The nanobody in this run covers a patch of strands and loops on an HNH endonuclease signature motif containing protein from Corynebacterium variabile. Valines and isoleucines give this surface a hydrophobic center, with acidic side chains around it and a loop near the end of the chain to one side.

Target sequence: SVADLVRCLPDWETVLGDESEAYRFPTMQRAAMEGRDGHCRFPGCDIPADRCEHDHIVNSWHTSPDSDGPTSVANGMCLCRLHHALKTAGLWSAETVDAGVTVIWTGPAGVIAVTEADGPLSPARAGPDI

Starting nanobody: QVQLQESGGGLVQSGGSLRLSCAASRNISDMVWMGWYRQAPGNQRELVASILSSGSTRYVDSVKGRFTISRDIAENTVYLQMNSLNPEDTAVYYCKGVFPEEGRLRHYWGKGTQVTVSS

A model of the two together, with the target as the first chain:
Amino acid sequence: SVADLVRCLPDWETVLGDESEAYRFPTMQRAAMEGRDGHCRFPGCDIPADRCEHDHIVNSWHTSPDSDGPTSVANGMCLCRLHHALKTAGLWSAETVDAGVTVIWTGPAGVIAVTEADGPLSPARAGPDI
Amino acid sequence: QVQLQESGGGLVQSGGSLRLSCAASRNISDMVWMGWYRQAPGNQRELVASILSSGSTRYVDSVKGRFTISRDIAENTVYLQMNSLNPEDTAVYYCKGVFPEEGRLRHYWGKGTQVTVSS
């Protein structure tokens, strides 16, 4: 279960706070994002997080020279291939105010939508048990 | 340009209650997100409670059941009701708001209000 996997991790708070120098998210950061997110973080999408790509909320300098978004769980989110492509193309943009628990999306014509992390490890859920 | 003004801070004994107010200089009916942060000396600023445009509320574990965030759109004000206070709640409390402005999101901070909980 997810709870069993969390017990096997090193310090969970350390995993949540770690920043990697690499562009790719390490395996433990990926697991943490998947447990937090539950599914694609785009509003209304239900593609399971374990079938999603792992994206930087604020772009990394590896892909955007004027941006320095860290490779961390707090700056990462799960996106399905379609919605990841929309963000990469700049048609939708995302930001967080609380380390990825809330993601605020801005789209064409100034459309704004908000998603909350809904996975079993999300701080937004009381007593996750999956 | 938006101004957020906190009030309601002060000195209170352990077990007591305070209600913080964050009055906005604009209509808050179009807020995207508003929240309360706190910062104790020597610590990083931490989110305590937040409220979304939908009315959905969130709290950090250390304050769940004791603190309640709410809003009054008619008064352009967000509140933080703090009950069962303990000395670890001592901090400067800041209000933050996120609002839409011409296709962008604008972030605003209040200047803070001191809360001191004595034993």

The structures and outcomes described here are model predictions, and none has been checked by experiment. Residues are numbered sequentially along each chain, not by an antibody scheme, and belong to the nanobody unless labelled as the target's. Each round mutates the baseline, the best design so far.

## Round 1

Ser56 to Arg in CDR2 is paired with Val98 to Leu in CDR3. The serine only grazes target Glu116, and the valine lightly touches target Val97 and Ile104. The variant is expected to be a stronger binder and becomes the baseline.

Arg56 forms a salt bridge with target Glu116 and a hydrogen bond to the backbone of target Ala124, while Leu98 packs against target Val97. A long, positive side chain plausibly suits this acidic edge, though either mutation could supply the gain.

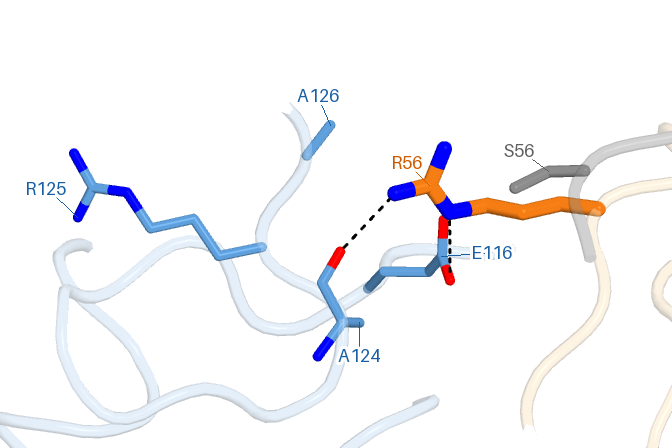
Ser56 to Arg near target Glu116 and Ala124, with the old side chain gray, the new one orange and target residues blue. The close-ups each come from a single predicted structure, whose polar contacts are dashed; a bond that most other predictions lack is treated as absent in the text.

## Round 2

The mutations are Arg56 to Lys, Arg58 to Thr and Pro100 to Gly. Arg56 holds its new contacts, Arg58 pairs with target Asp98 and lies against target Val101 and Ala124, and Pro100 brushes target Ile112. By the model, this design is far less likely to bind.

No reliable complex emerges. Replacing both arginines may weaken the hold on the acidic residues, and glycine may loosen CDR3.

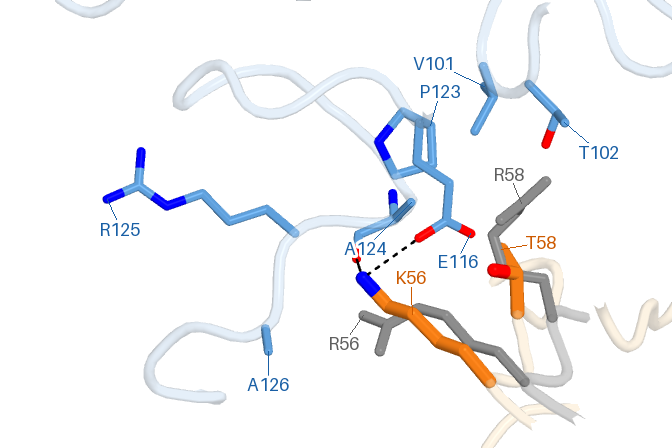
Arg58 to Thr and Arg56 to Lys, near target Val101, Glu116 and Ala124.

## Round 3

Leu52 to Glu replaces a side chain resting on target Val114 and Glu116. With it come Arg56 to Lys, at the salt bridge, and Leu98 to Met, over target Val97. Together they are expected to reduce affinity sharply.

Glu52 puts a negative charge beside target Glu116, a likely source of repulsion. Lys56 keeps the salt bridge but loses the backbone hydrogen bond. Met98 spreads onto target Glu95 and Ile104, apparently without compensating.

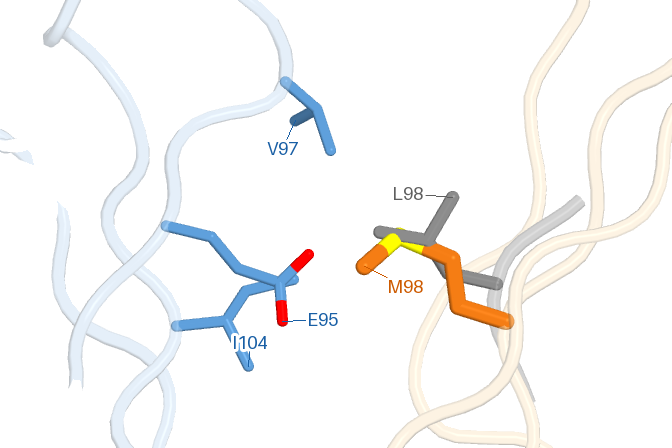
Leu98 to Met beside target Glu95, Val97 and Ile104.

## Round 4

Arg56 to Thr and Arg58 to Asn alter the partners of target Glu116 and Asp98, while Leu105 to Pro alters a contact with target Glu95 and Ile104. A much weaker binder is expected.

The model cannot place it with confidence. Neutral side chains cannot form either salt bridge, and proline may distort CDR3.

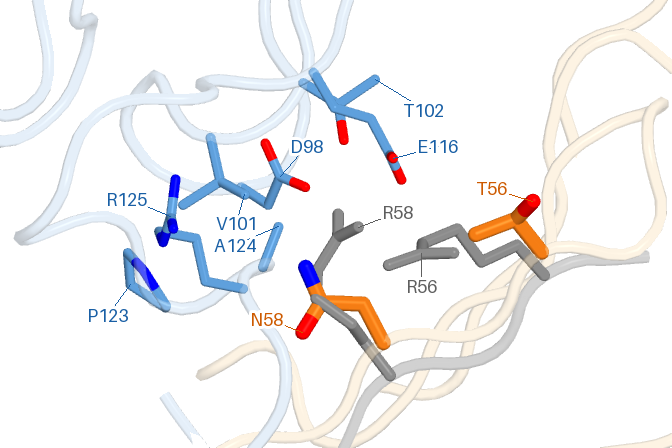
Arg58 to Asn and Arg56 to Thr, near target Asp98, Glu116 and Ala124.

## Round 5

Two leucines become aromatic: Leu52 to Tyr, over target Val114 and Glu116, and Leu105 to Phe, over target Glu95 and Ile104. Binding is far less likely, by the model.

There is no dependable structure to inspect, but the rings may be too bulky for these sites.

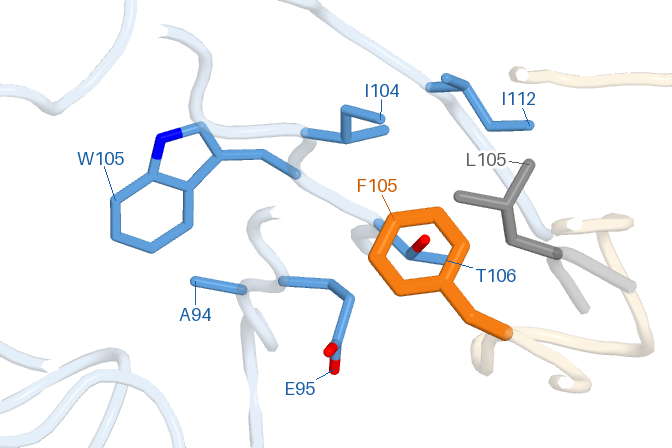
Leu105 to Phe near target Glu95, Ile104 and Ile112.

## Round 6

Arg58 to Ala takes away the side chain paired with target Asp98. Leu98 to Val restores the starting residue over target Val97, and Leu105 to Val shortens the contact with target Glu95 and Ile104. The combination is expected to enhance affinity, and all three mutations enter the baseline.

The nanobody shifts, settling Ala58 against target Pro123 and Val105 against target Ile104 and Ile112, while Val98 makes only light contact. Trp33 now hydrogen bonds to target Asp98, and the Ser54 backbone to target Glu116. Smaller side chains may permit a fit that is worth more than the lost salt bridge.

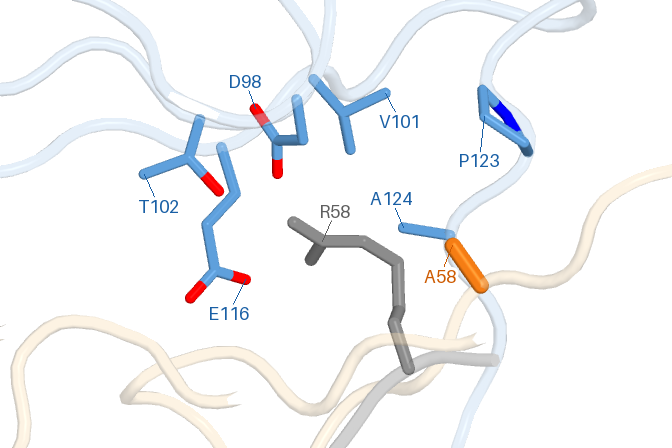
Arg58 to Ala near target Asp98, Pro123 and Ala124.

## Round 7

This round combines Trp33 to Tyr, Ala58 to Arg and Glu102 to Gly. Trp33, in CDR1, lies on target Val97 and bonds to target Asp98, Ala58 meets target Pro123, and Glu102 has no lasting contact. The result is expected to be a weaker binder.

Arg58 regains its salt bridge, but the nanobody moves and Ser54 loses its hydrogen bonds to target Glu116. Tyr33 retains only target Val97, and Gly102 stays clear. The restored ion pair seems not to repay these losses.

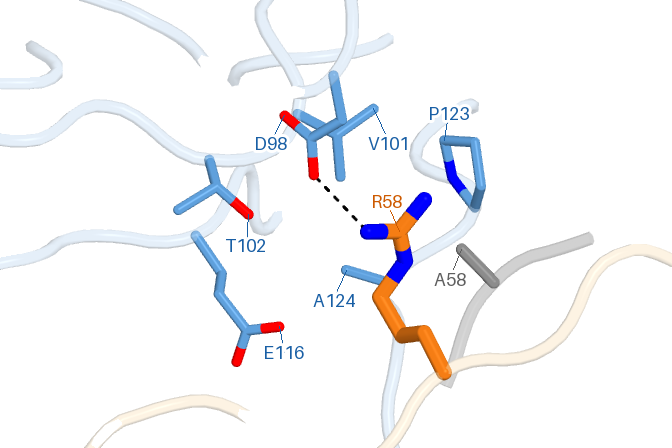
Ala58 to Arg near target Asp98, Val101 and Ala124.

## Round 8

Trp33 to Tyr, at target Val97 and Asp98, now accompanies Leu52 to Val, at target Glu116. By the model, the pair makes binding less likely.

Tyr33 touches target Val97 and Thr102, and Val52 touches target Val114 and Glu116. Several hydrogen bonds disappear: position 33 to target Asp98, Ser54 to target Glu116, and Arg56 to the backbone of target Ala117. They probably outweigh the added packing and a new backbone bond from Tyr59 to target Pro123.

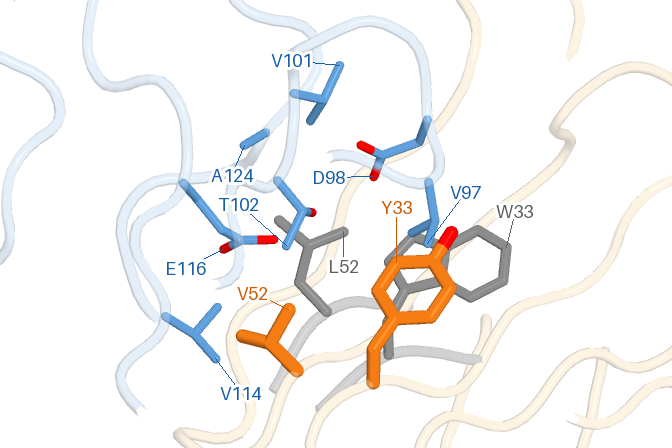
Trp33 to Tyr and Leu52 to Val, near target Val97, Asp98, Val114 and Glu116.

## Round 9

Trp33 to Tyr and Ala58 to Arg, at target Asp98 and Pro123 respectively, are joined by Arg104 to Leu, which replaces a faint contact with target Ile112. Affinity is expected to fall steeply.

The nanobody shifts and loses the same hydrogen bonds as in round 7. Leu104 touches as lightly as arginine did, so its contacts do not explain the larger drop.

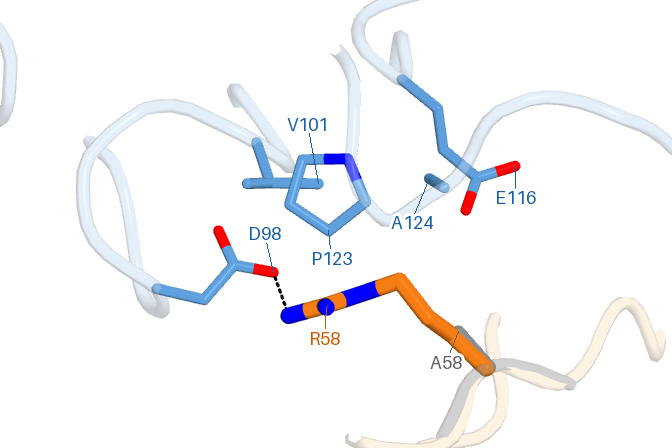
Ala58 to Arg near target Asp98 and Val101, with the old binder laid onto the new pose.

## Round 10

Leu52 to Val, Ala58 to Arg and Arg104 to Leu change residues that touch target Glu116, Pro123 and Ile112, in that order. This variant is expected to be a far weaker binder.

Val52 keeps its contact and Leu104 remains peripheral, but the pose moves. Arg58 rests on target Val101 without a salt bridge, and Trp33 and Leu47 both leave target Asp98. Stranding that aspartate is a plausible cost.

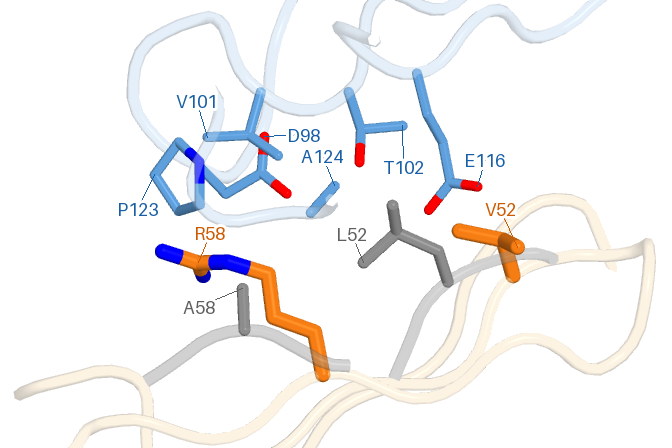
Ala58 to Arg and Leu52 to Val, near target Asp98, Val101 and Glu116.

## Round 11

Ser54 to Thr enlarges a residue bonded to target Glu116 through both backbone and side chain. Gly103 to Leu adds bulk where the loop skims target Thr106, Gly110 and Ile112. The model makes binding much less likely.

Leu103 leans on target Gly110, but Thr54 gives up both hydrogen bonds and merely grazes target Asp129. The turn around position 54 may have little tolerance for branching.

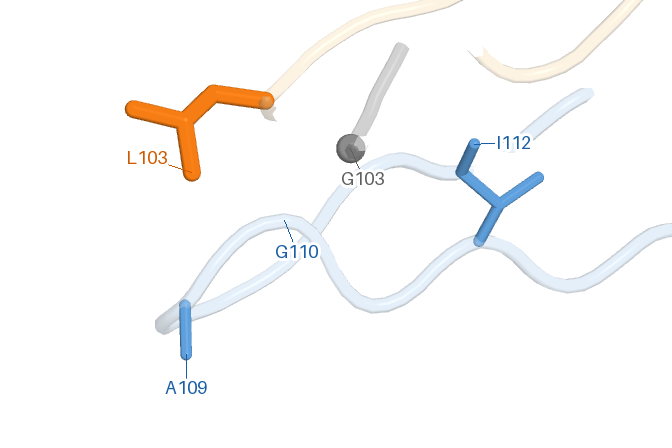
Gly103 to Leu beside target Ala109, Gly110 and Ile112.

## Round 12

CDR2 receives Ser53 to Met, Gly55 to Ala and Ala58 to Asp. Ser53 hydrogen bonds to target Glu116, Gly55 brushes target Gly127, and Ala58 sits on target Pro123. A large reduction in affinity is expected.

Met53 cannot replace the hydroxyl's bond, Ala55 makes no steady contact, and Asp58 brings negative charge near target Glu116. The pose shifts and Trp33 loses target Asp98. As in round 3, repulsion may contribute.

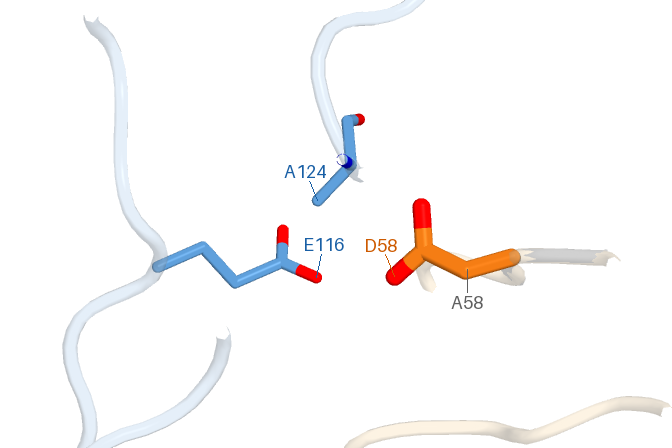
Ala58 to Asp near target Glu116 and Ala124, with the old binder laid onto the new pose.

## Round 13

Trp33 to Tyr and Ala58 to Arg come as a pair, replacing contacts with target Val97, Asp98 and Pro123. The design is expected to bind more weakly.

Again Arg58 takes over target Asp98, the nanobody shifts and Ser54 releases target Glu116. The similar result in round 7 suggests that Glu102 to Gly matters little, while the steeper fall in round 9 points to an added cost from Arg104 to Leu.

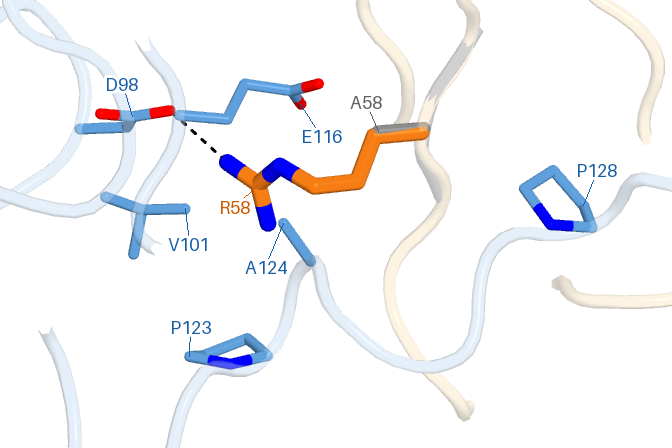
Ala58 to Arg near target Asp98, Val101 and Ala124, with the old binder laid onto the new pose.

## Round 14

Trp33 to Tyr, over target Val97 and Asp98, is combined with Arg104 to Leu, at the edge of target Ile112. By the model, the variant is far less likely to bind.

Its placement is too uncertain to read contacts from, though the result fits earlier losses involving these mutations.

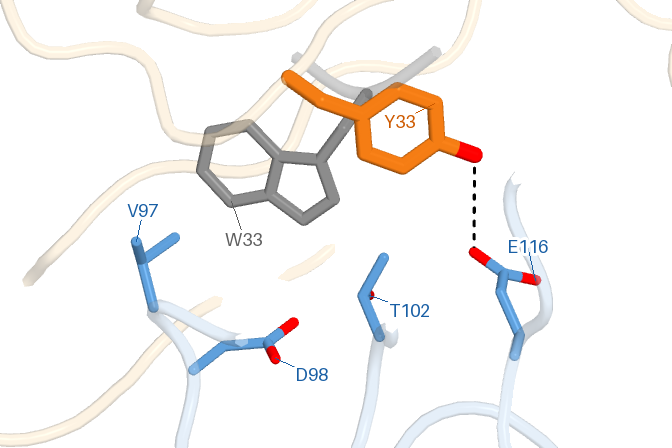
Trp33 to Tyr near target Val97 and Asp98.

## Round 15

The mutations are Gly55 to Tyr, Arg104 to Leu and Val105 to Leu. The first two sites lightly touch target Gly127 and Ile112, and Val105 packs against target Ile104 and Ile112. They are expected to reduce affinity greatly.

Tyr55 and Leu104 keep the light contacts, and Leu105 adds target Glu95, so the interface offers no clear explanation. Losing Arg104 may remove a general attraction to this acidic target.

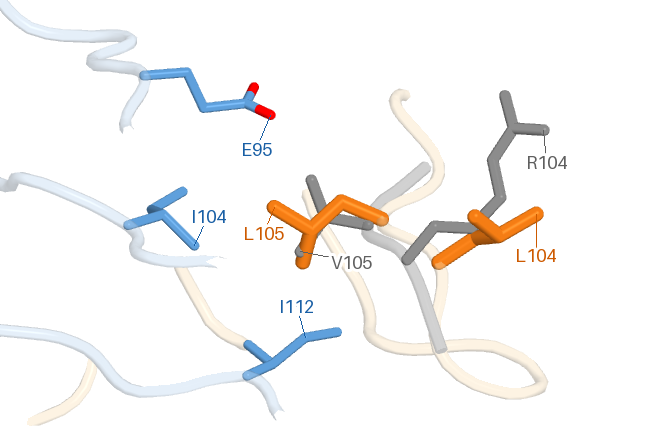
Val105 to Leu and Arg104 to Leu, near target Glu95, Ile104 and Ile112.

## Round 16

Ser54 to Asp changes a hydrogen-bond partner of target Glu116. Gly55 to Ser and Pro100 to Ser change glancing contacts with target Gly127 and Ile112. The expected result is a much weaker binder.

The nanobody adopts a different pose, in which none of the new residues steadily touches the target. In the old pose, aspartate would probably repel the glutamate that serine held.

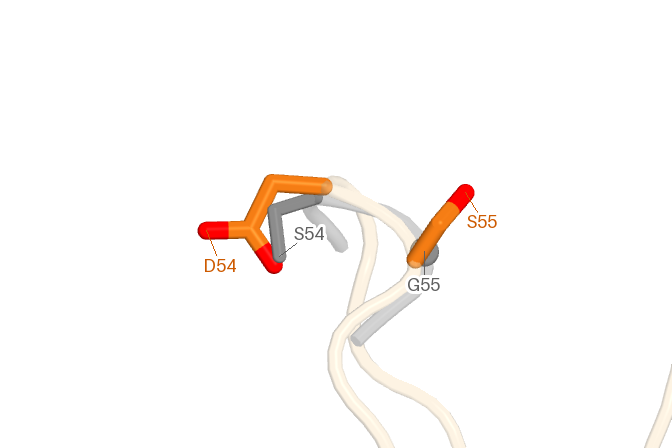
Ser54 to Asp and Gly55 to Ser, with the old binder laid onto the new pose and no target residue close enough to draw.

## Round 17

CDR3 takes Val98 to Phe, Pro100 to Phe and Arg104 to Leu. Val98 just reaches target Val97 and Ile104, and the other two graze target Ile112. Binding becomes far less likely, by the model.

No trustworthy arrangement is found. The rings may crowd the loop, but the loss of Arg104 could also be responsible.

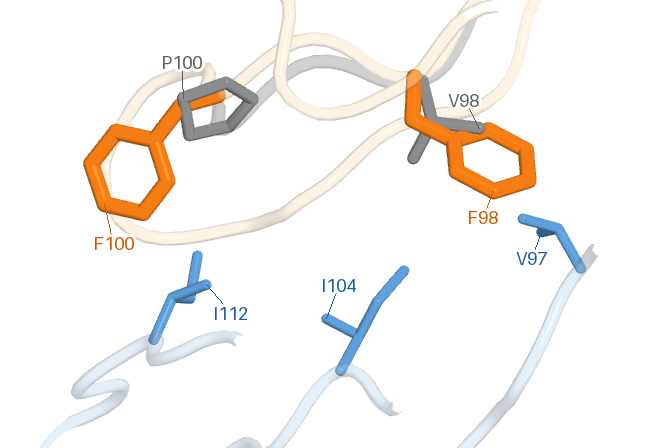
Val98 to Phe and Pro100 to Phe near target Val97, Ile104 and Ile112, with the variant laid onto the earlier design's pose.

## Round 18

Leu52 to Tyr and Ser54 to Arg replace two contacts with target Glu116, and Ala58 to Ser replaces one with target Pro123. Affinity is expected to drop substantially.

Tyr52 packs against target Thr102 and Glu116, while Ser58 only skims target Pro123 and Ala124. Arg54 finds no steady partner, suggesting that positive charge alone cannot substitute for a well-placed serine.

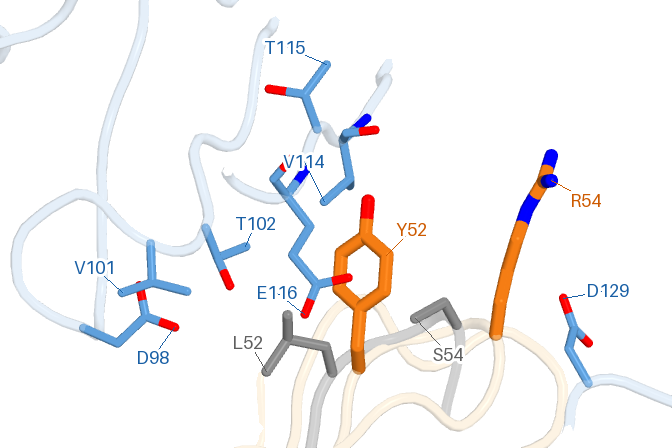
Leu52 to Tyr and Ser54 to Arg, near target Thr102, Val114 and Glu116.

## What the predictions favor

The best design is the baseline from round 6, carrying Ser56 to Arg, Arg58 to Ala and Leu105 to Val. It is expected to be a much stronger binder than the start, with moderate confidence in its modelled interface.

Final nanobody: QVQLQESGGGLVQSGGSLRLSCAASRNISDMVWMGWYRQAPGNQRELVASILSSGRTAYVDSVKGRFTISRDIAENTVYLQMNSLNPEDTAVYYCKGVFPEEGRVRHYWGKGTQVTVSS

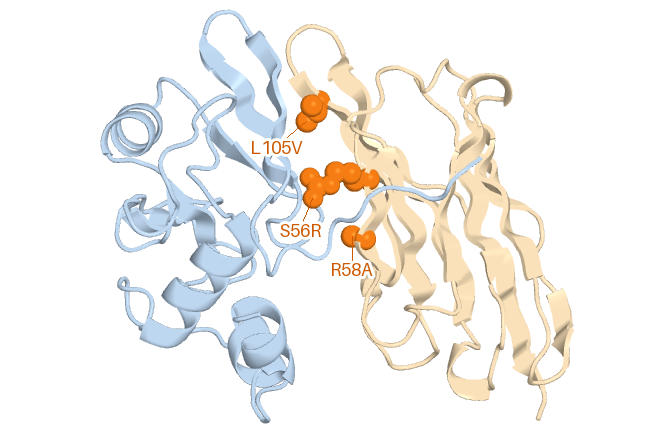
The final complex, with the target pale blue, the nanobody pale orange and side chains that differ from the start as orange spheres.

Because mutations come in groups, preferences at single positions are inferences. The predictions favor surrounding target Glu116 with small hydrogen-bond donors, Ser53 and Ser54, beside the packing of Leu52. Arg56 adds salt bridges to target Glu116 and Asp118 and reaches the backbone of target Ala117 and Ala124. A small Ala58 fits against target Pro123, next to a backbone bond between Thr57 and target Arg125.

At target Val97 and Asp98, they favor Trp33, which offers both a broad ring and a hydrogen bond, supported by Leu47. Compact Val32 and Val105 cover the hydrophobic patch of target Ile104, Ile112 and Val114, and His107 bonds to target Glu95. Arg104 appears worth keeping despite its slight contact.

The combinations to avoid are those that put acidic residues near target Glu116, replace Ser54 or Trp33, or add bulky rings at positions 52, 98, 100 or 105. An extra salt bridge is not favored when the surrounding hydrogen bonds are lost along the way.